A methionine sits in a loop of the target, just past the end of a strand, offering an oily side chain between two acidic neighbors. The target is LptA, a lipopolysaccharide export protein from Pasteurellaceae, and the binder is a 68-residue minibinder.

Target sequence: MKLVSNKILFLATMVLASSSAFALKDDVNQPINIVSDNQSLDMEKSVVTFTDNVVITQGSIVIKANKVVITRPAEKSGKKETVEAFGTPVTFHQQLDNGKPVDGKANKVHYDLGNEFLTLTNNAELKQLDSKINGSVITYDVKKQQLKANGNGKSRVTTVLIPSQLQQAKGK

Starting design: DKIIHFKNGASSEFGAFVAQYLQYRRNGGDPRDRERLREMARSSDPETAEILRKFLRPWSNDFYKLLQ

Folding the sequences together gives this model.
Amino acid sequence: MKLVSNKILFLATMVLASSSAFALKDDVNQPINIVSDNQSLDMEKSVVTFTDNVVITQGSIVIKANKVVITRPAEKSGKKETVEAFGTPVTFHQQLDNGKPVDGKANKVHYDLGNEFLTLTNNAELKQLDSKINGSVITYDVKKQQLKANGNGKSRVTTVLIPSQLQQAKGK
Amino acid sequence: DKIIHFKNGASSEFGAFVAQYLQYRRNGGDPRDRERLREMARSSDPETAEILRKFLRPWSNDFYKLLQ
């Protein structure tokens, strides 16, 4: 009895700590962090380049690439910044609110920061548990948690959508 | 045509500042994000702080002046 009570209290504490840290984290509301071996700023073109061992994080979102290019729009253009990642492959990882991982890869990734919209291009693959989607282009809407994939005419898109695993309740 | 290179390898300060800038842009110019950018620039060594201010200048001359 005493050992069972201690184990239950210990497990409850770990669950609350994990749930508190994870459940209170909304990936889109977390800080974005970028690290790399080499960095440059082109002041005239308003382009930032991160090169070699590039890691971008936002909450549970992790992107790894060989090169990342951030393009800033002209002042007062109304346009949003873009982030492009290049690699062989670029990799993407996210844990959804249900605890299940989403993993992806492609040779190019485009992130629209304003719309929080990911596009995986060229040899794109997205995997969740035993489900795998391959295509020439895969898009993921982070806000809507909506996945779309297109083939290229040479290989079929293998699509297994498990809405409860890919979609998150977002204010219902 | 000036390109600034970071010769001492990865600079976590520049990456963090660029990331915070992208957050500020995504959040539509929230004053809390702006103050965080100002504090990050102010708490950096003088050479790094100047690079961070130069990063902002092509985008927003007004915001660049606020960090001086």

Nothing here is measured in a lab: every structure and outcome is a computer prediction. Each variant is made from the best design so far and compared with it, and only improvements are carried forward.

## Binder positions 18 and 55

Is changing valine 18 to leucine and phenylalanine 55 to asparagine a gain or a loss for binding? A large predicted loss. Val18 rests against target Phe50, while Phe55 lies on target Leu41, Val48 and Arg72. The variant cannot be placed reliably. Losing a hydrophobic ring is a plausible cause, though either change could be responsible.

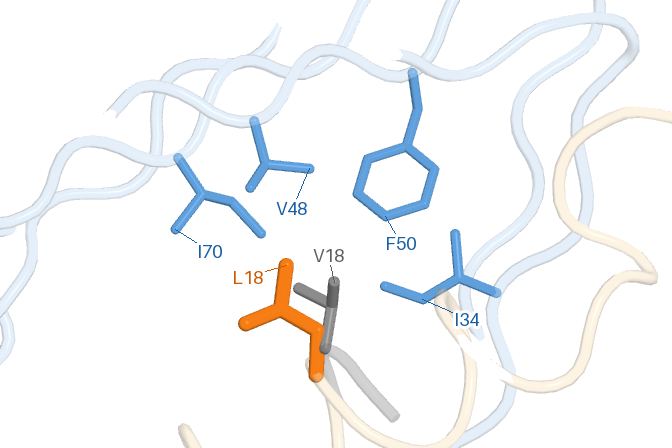
Valine 18 to leucine near target Val48 and Phe50, with the old side chain gray, the new one orange and target residues blue. These views use one predicted model apiece and draw its polar contacts as dashes; the description keeps to bonds found in a majority of the models.

## Binder positions 1 and 6

If aspartate 1 became arginine and phenylalanine 6 became glutamine, would binding suffer? No, it is predicted to hold about steady. Asp1 hydrogen-bonds to target Glu44 through its backbone but brings a like charge close; Arg1 only grazes target Met43. Gln6 loses Phe6's contacts with target Gln39 and Ser40, and backbone bonds to target Gln39, Leu41 and Met43 disappear. Relieved repulsion may offset these losses.

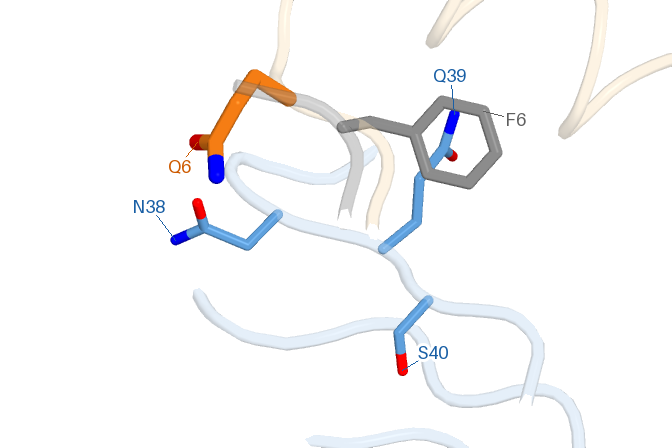
Phenylalanine 6 to glutamine beside target Asn38, Gln39 and Ser40.

## Binder positions 3 and 11

What does changing isoleucine 3 to alanine and serine 11 to tryptophan do to affinity? It lowers it, by prediction. Trp11 presses against target Ser36 and Gln39, which serine only brushes. However, Ala3 nearly loses Ile3's contact with target Asp42, and binder Lys2 loses its backbone bond to target Met43. A loosened strand may outweigh the added bulk.

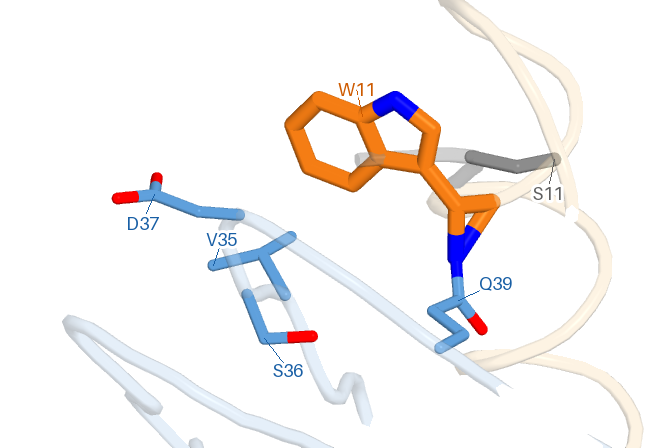
Serine 11 to tryptophan near target Ser36 and Gln39.

## Binder positions 22 and 56

Does changing leucine 22 to isoleucine and leucine 56 to arginine give the target a stronger partner? No, a far weaker one is predicted. Leu22 nestles against target Ile70 and Glu81, and Leu56 skims target Arg72. With no dependable model of the variant, the cause is uncertain: isoleucine's early branch may fit the helix poorly, or the two arginines may repel.

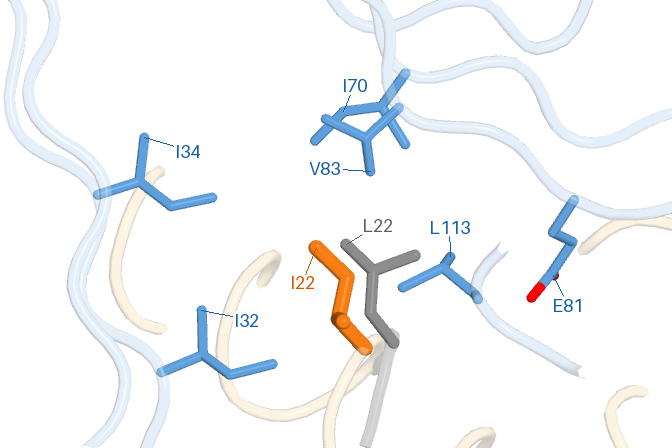
Leucine 22 to isoleucine among target Ile70, Glu81, Val83 and Leu113.

## Binder positions 10 and 14

If alanine 10 to threonine and phenylalanine 14 to leucine were the only differences, would binding stay the same? No, it is expected to decrease. Position 10 is peripheral before and after. Phe14 spans target Gln39, Val48 and Phe50, whereas Leu14 keeps only Val48, suggesting that this patch needs the ring's breadth.

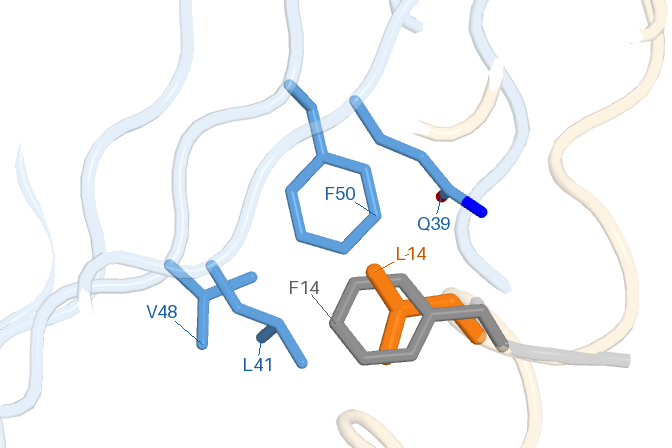
Phenylalanine 14 to leucine near target Gln39, Val48 and Phe50.

## Binder position 55

Does changing phenylalanine 55 to leucine undermine the best design so far? Yes, predicted binding weakens. Leucine keeps the contact with target Leu41 and the backbone bond to target Arg72, but no longer lies against Val48 or Arg72. This lone change suggests that being hydrophobic is not enough here; size and shape matter too.

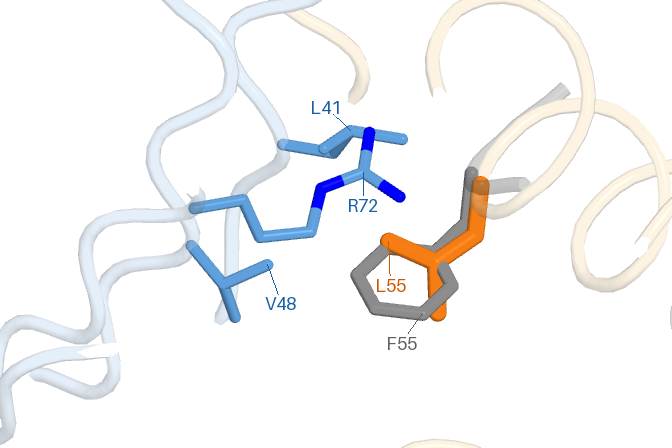
Phenylalanine 55 to leucine beside target Leu41, Val48 and Arg72.

## Binder positions 14 and 23

Is changing phenylalanine 14 to threonine and glutamine 23 to arginine a gain or a loss? A predicted loss. Gln23 only brushes target Gln30, Ile32 and Gln58, so the likelier cause is removing Phe14's ring from target Val48 and Phe50. The variant's placement is too uncertain to confirm this.

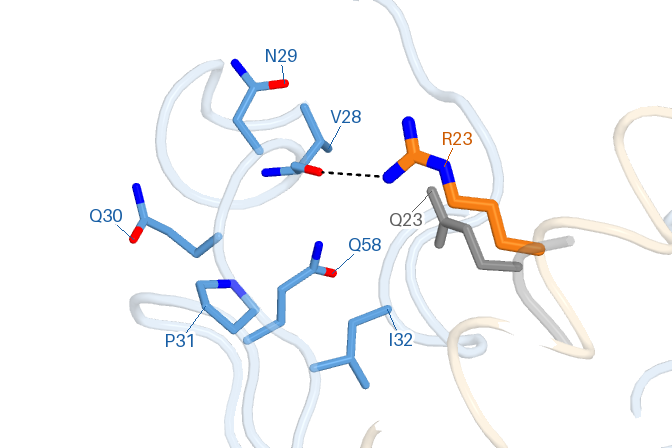
Glutamine 23 to arginine near target Gln30, Ile32 and Gln58.

## Binder positions 23 and 26

If glutamine 23 became phenylalanine and arginine 26 became alanine, would binding suffer? Yes, according to the prediction. Phe23 trades glutamine's glancing contacts for one with target Lys2, outside the main site. Ala26 scarcely reaches target Leu113, which arginine's long chain lies against, so lost reach may contribute.

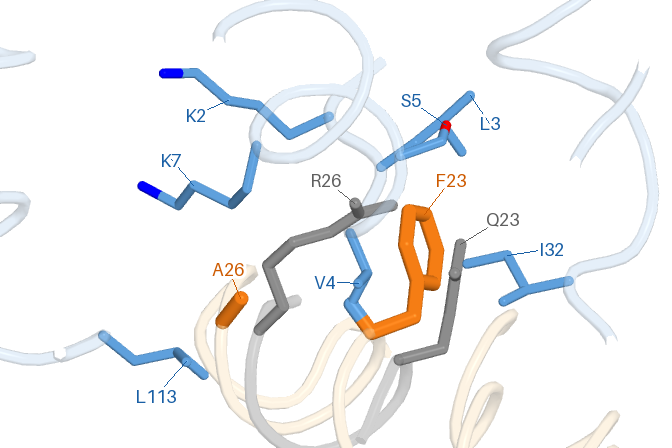
Glutamine 23 to phenylalanine and arginine 26 to alanine, with target Lys2, Ile32 and Leu113.

## Binder positions 3 and 60

What does changing isoleucine 3 to phenylalanine and serine 60 to threonine do to affinity? Predicted affinity falls. Position 3 still rests on target Asp42, position 60 still grazes target Glu75, and binder Tyr21 even gains a hydrogen bond to target Arg72. The contacts do not explain the decline.

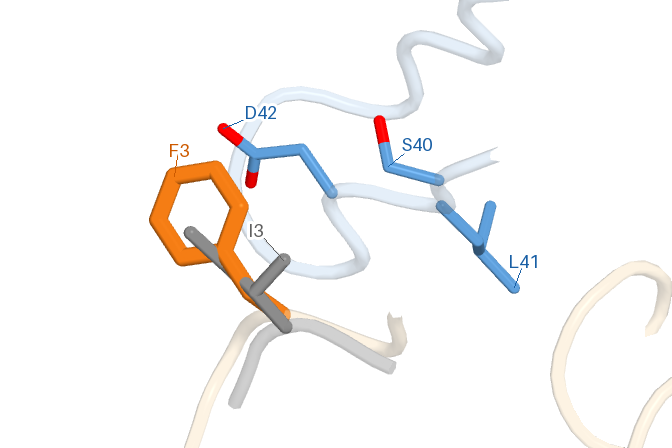
Isoleucine 3 to phenylalanine beside target Ser40, Leu41 and Asp42.

## Binder position 55 again

Does changing phenylalanine 55 to aspartate give the target a stronger partner? No, a weaker one in the model. Asp55 abandons target Leu41, Val48 and Arg72 and only skims Met43, while binder Trp59 takes up contact with Leu41. A small, charged side chain probably suits this oily surface poorly, even with an arginine nearby.

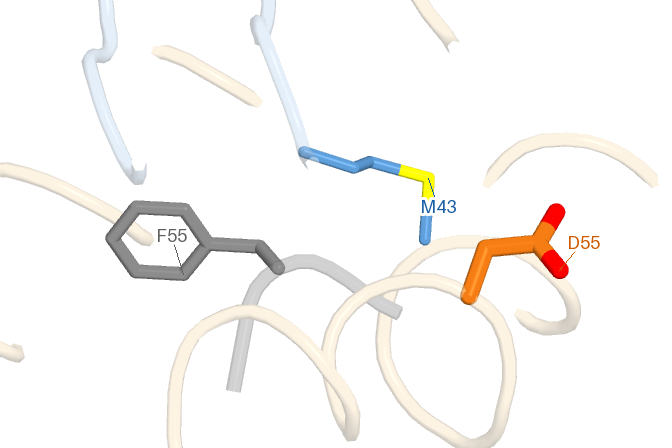
Phenylalanine 55 to aspartate near target Met43, with the old binder laid onto the new pose.

## Binder positions 6 and 21

With phenylalanine 6 changed to leucine and tyrosine 21 to valine, would binding stay the same? No, it is predicted to decrease. Phe6 contacts target Gln39 and Ser40; Tyr21 lies against target Arg72 and hydrogen-bonds to Glu81. The variant's position is unresolved. Since position 6 tolerates glutamine in an earlier pairing, suspicion leans toward valine, which lacks tyrosine's reach and hydroxyl.

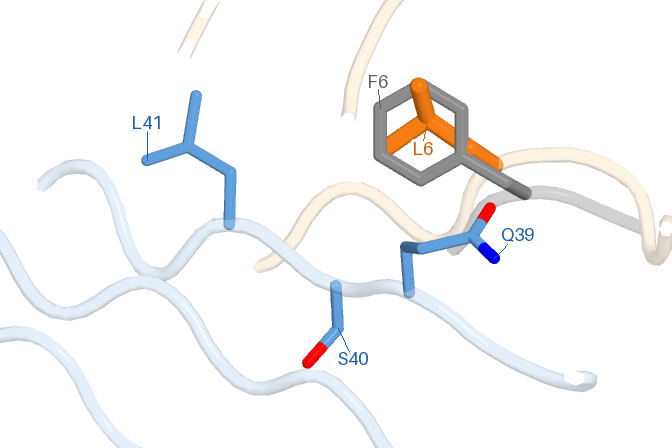
Phenylalanine 6 to leucine beside target Gln39, Ser40 and Leu41.

## Binder positions 4 and 26

Does changing isoleucine 4 to methionine and arginine 26 to threonine undermine the best design so far? Yes, computed binding drops. Met4 keeps the backbone bond to target Leu41 but loses isoleucine's snug fit against Leu41 and Met43. Thr26, like alanine earlier, hardly reaches target Leu113. Either loss could matter.

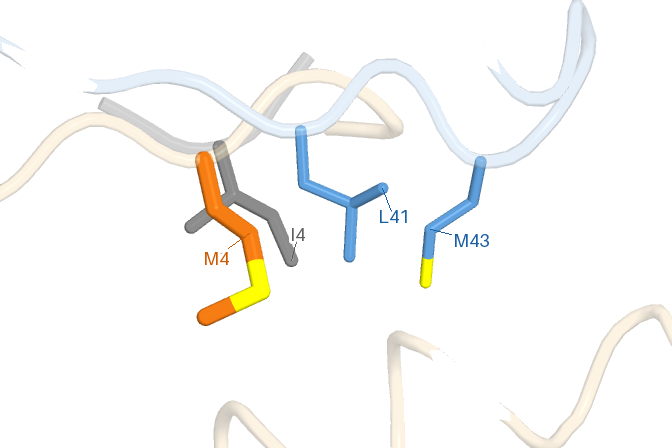
Isoleucine 4 to methionine beside target Leu41 and Met43.

## Binder position 16

Is changing alanine 16 to arginine a gain or a loss? Seemingly neither, as predicted binding is about the same. Alanine grazes target Asn33 and Ile34, and arginine settles against Asn33. Extra contact with this polar residue apparently adds little. The starting design is still the best design so far.

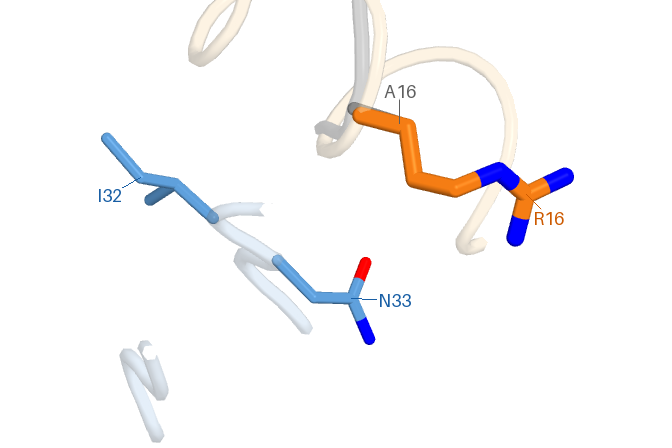
Alanine 16 to arginine near target Ile32 and Asn33.

## Binder position 58

If proline 58 became alanine, would binding suffer? No, it is predicted to improve, and the change is carried forward. Alanine keeps proline's contact with target Met43 and adds a backbone hydrogen bond to target Ser46. Binder Trp59 gains contact with target Ser46, Val47 and Val48, although binder Tyr21 loses Arg72 and Glu81. Removing proline's ring frees a backbone NH and may let the helix end seat better.

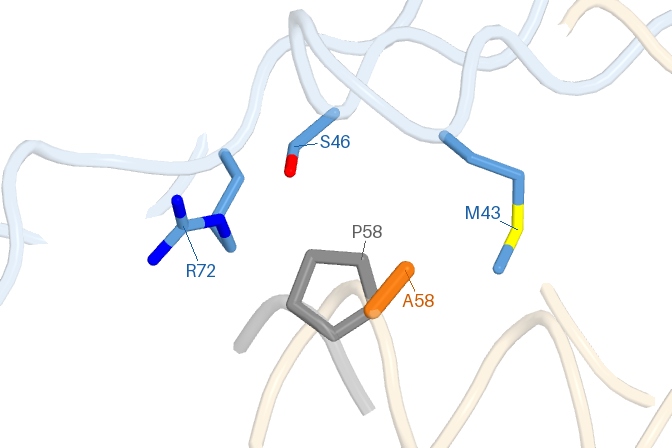
Proline 58 to alanine near target Met43, Ser46 and Arg72.

## Binder positions 6 and 59

What does changing phenylalanine 6 to isoleucine and tryptophan 59 to methionine do to affinity? It raises predicted affinity, and both changes are kept. Ile6 retains the backbone bond and contact with target Gln39 but gives up Leu41, which binder Ile4 now touches. Met59 covers tryptophan's patch, target Ser46 to Val48 and Ile70 to Arg72, while releasing Glu81. Binder Tyr21 regains its hydrogen bond to that glutamate, and binder Asn61 forms one with Arg72. Slimmer side chains may give their neighbors room, though neither change can be credited alone.

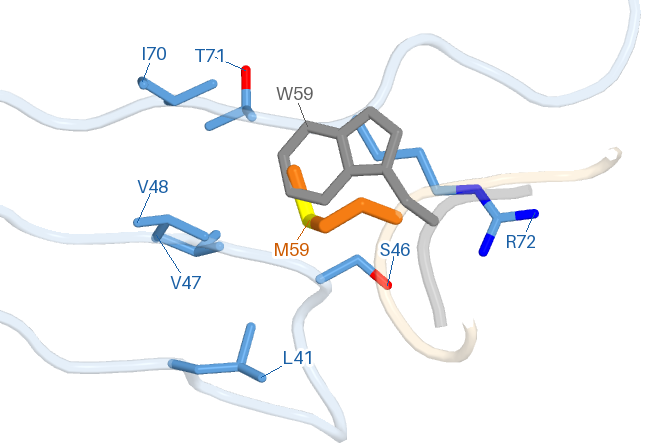
Tryptophan 59 to methionine among target Ser46, Val48, Ile70 and Arg72.

## Binder positions 25 and 51

Does changing arginine 25 to isoleucine and isoleucine 51 to tryptophan give the target a stronger partner? No, the predicted partner is far weaker. Ile25 lies against target Lys80, Glu81 and Leu113, but loses arginine's salt bridge to Glu81 and hydrogen bond to the Lys79 backbone. That lost charge pairing is a likely cause. Position 51 has no lasting target contact either way, but tryptophan could disturb the binder's own fold.

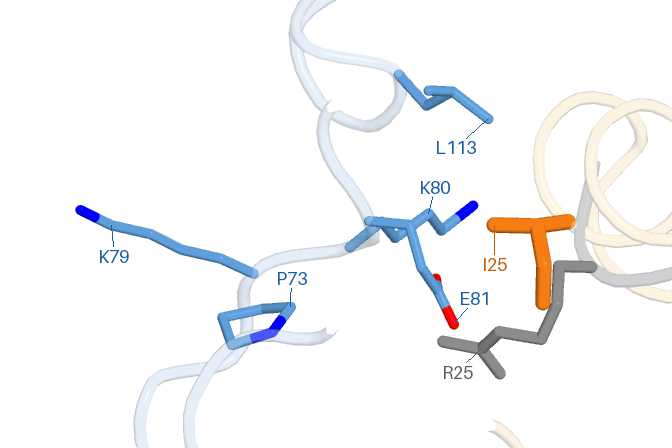
Arginine 25 to isoleucine near target Lys79, Lys80, Glu81 and Leu113.

## Binder positions 5 and 19

With histidine 5 changed to phenylalanine and alanine 19 to glycine, would binding stay the same? No, it is predicted to increase, and both changes are kept. Phe5 rests on target Ser40, which histidine by now only brushes. Gly19 largely gives up alanine's contacts with target Ile32 and Ile34, yet binder Ala16, Gln23 and Arg26 gain contacts with target Asn33, Asn29 and Val28, respectively. Losing the methyl group may let the helix approach more closely, though Phe5 could also account for the gain.

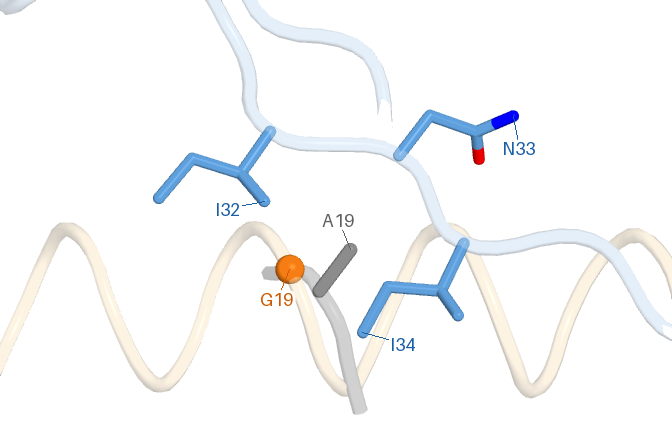
Alanine 19 to glycine beside target Ile32, Asn33 and Ile34.

## What this target wants

The best design overall carries Phe5, Ile6, Gly19, Ala58 and Met59. It is predicted to bind far better than the start, with a confidently modelled interface.

Final design: DKIIFIKNGASSEFGAFVGQYLQYRRNGGDPRDRERLREMARSSDPETAEILRKFLRAMSNDFYKLLQ

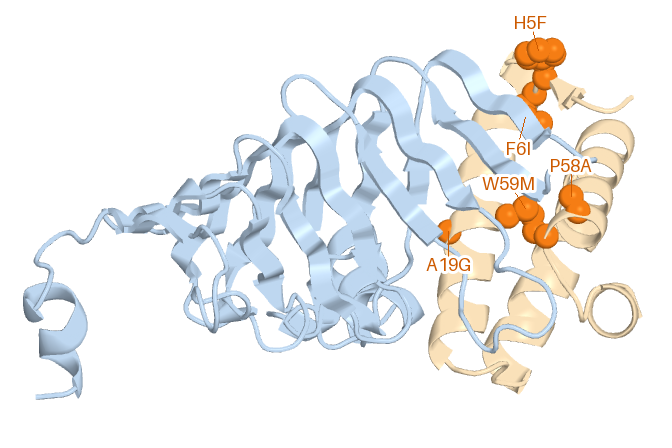
The whole final complex, with the target pale blue, the binder pale orange and the side chains that differ from the start as orange spheres.

The predictions favor a short binder strand whose backbone, at positions 2, 4 and 6, pairs with target Met43, Leu41 and Gln39, with branched, hydrophobic Ile4 against Leu41 and Met43. They favor broad rings at binder positions 14 and 55 over the patch formed by target Leu41, Val48 and Phe50, with Val18 and Leu22 extending the cover toward target Ile70. Support is most direct for Phe55, where two single replacements both lower predicted binding.

At the rim, they favor long polar side chains: binder Tyr21 and Arg25 engaging target Glu81, and Arg26 lying against target Leu113 and forming a salt bridge with Glu116. Small alanine is preferred to proline at binder position 58. Flexible Met59 with Ile6, and Phe5 with Gly19, are supported as pairs.

The predictions argue against shrinking either central ring, putting a negative charge at position 55, or shortening the rim arginines. Added bulk at the edges brings no predicted gain merely by making more contact.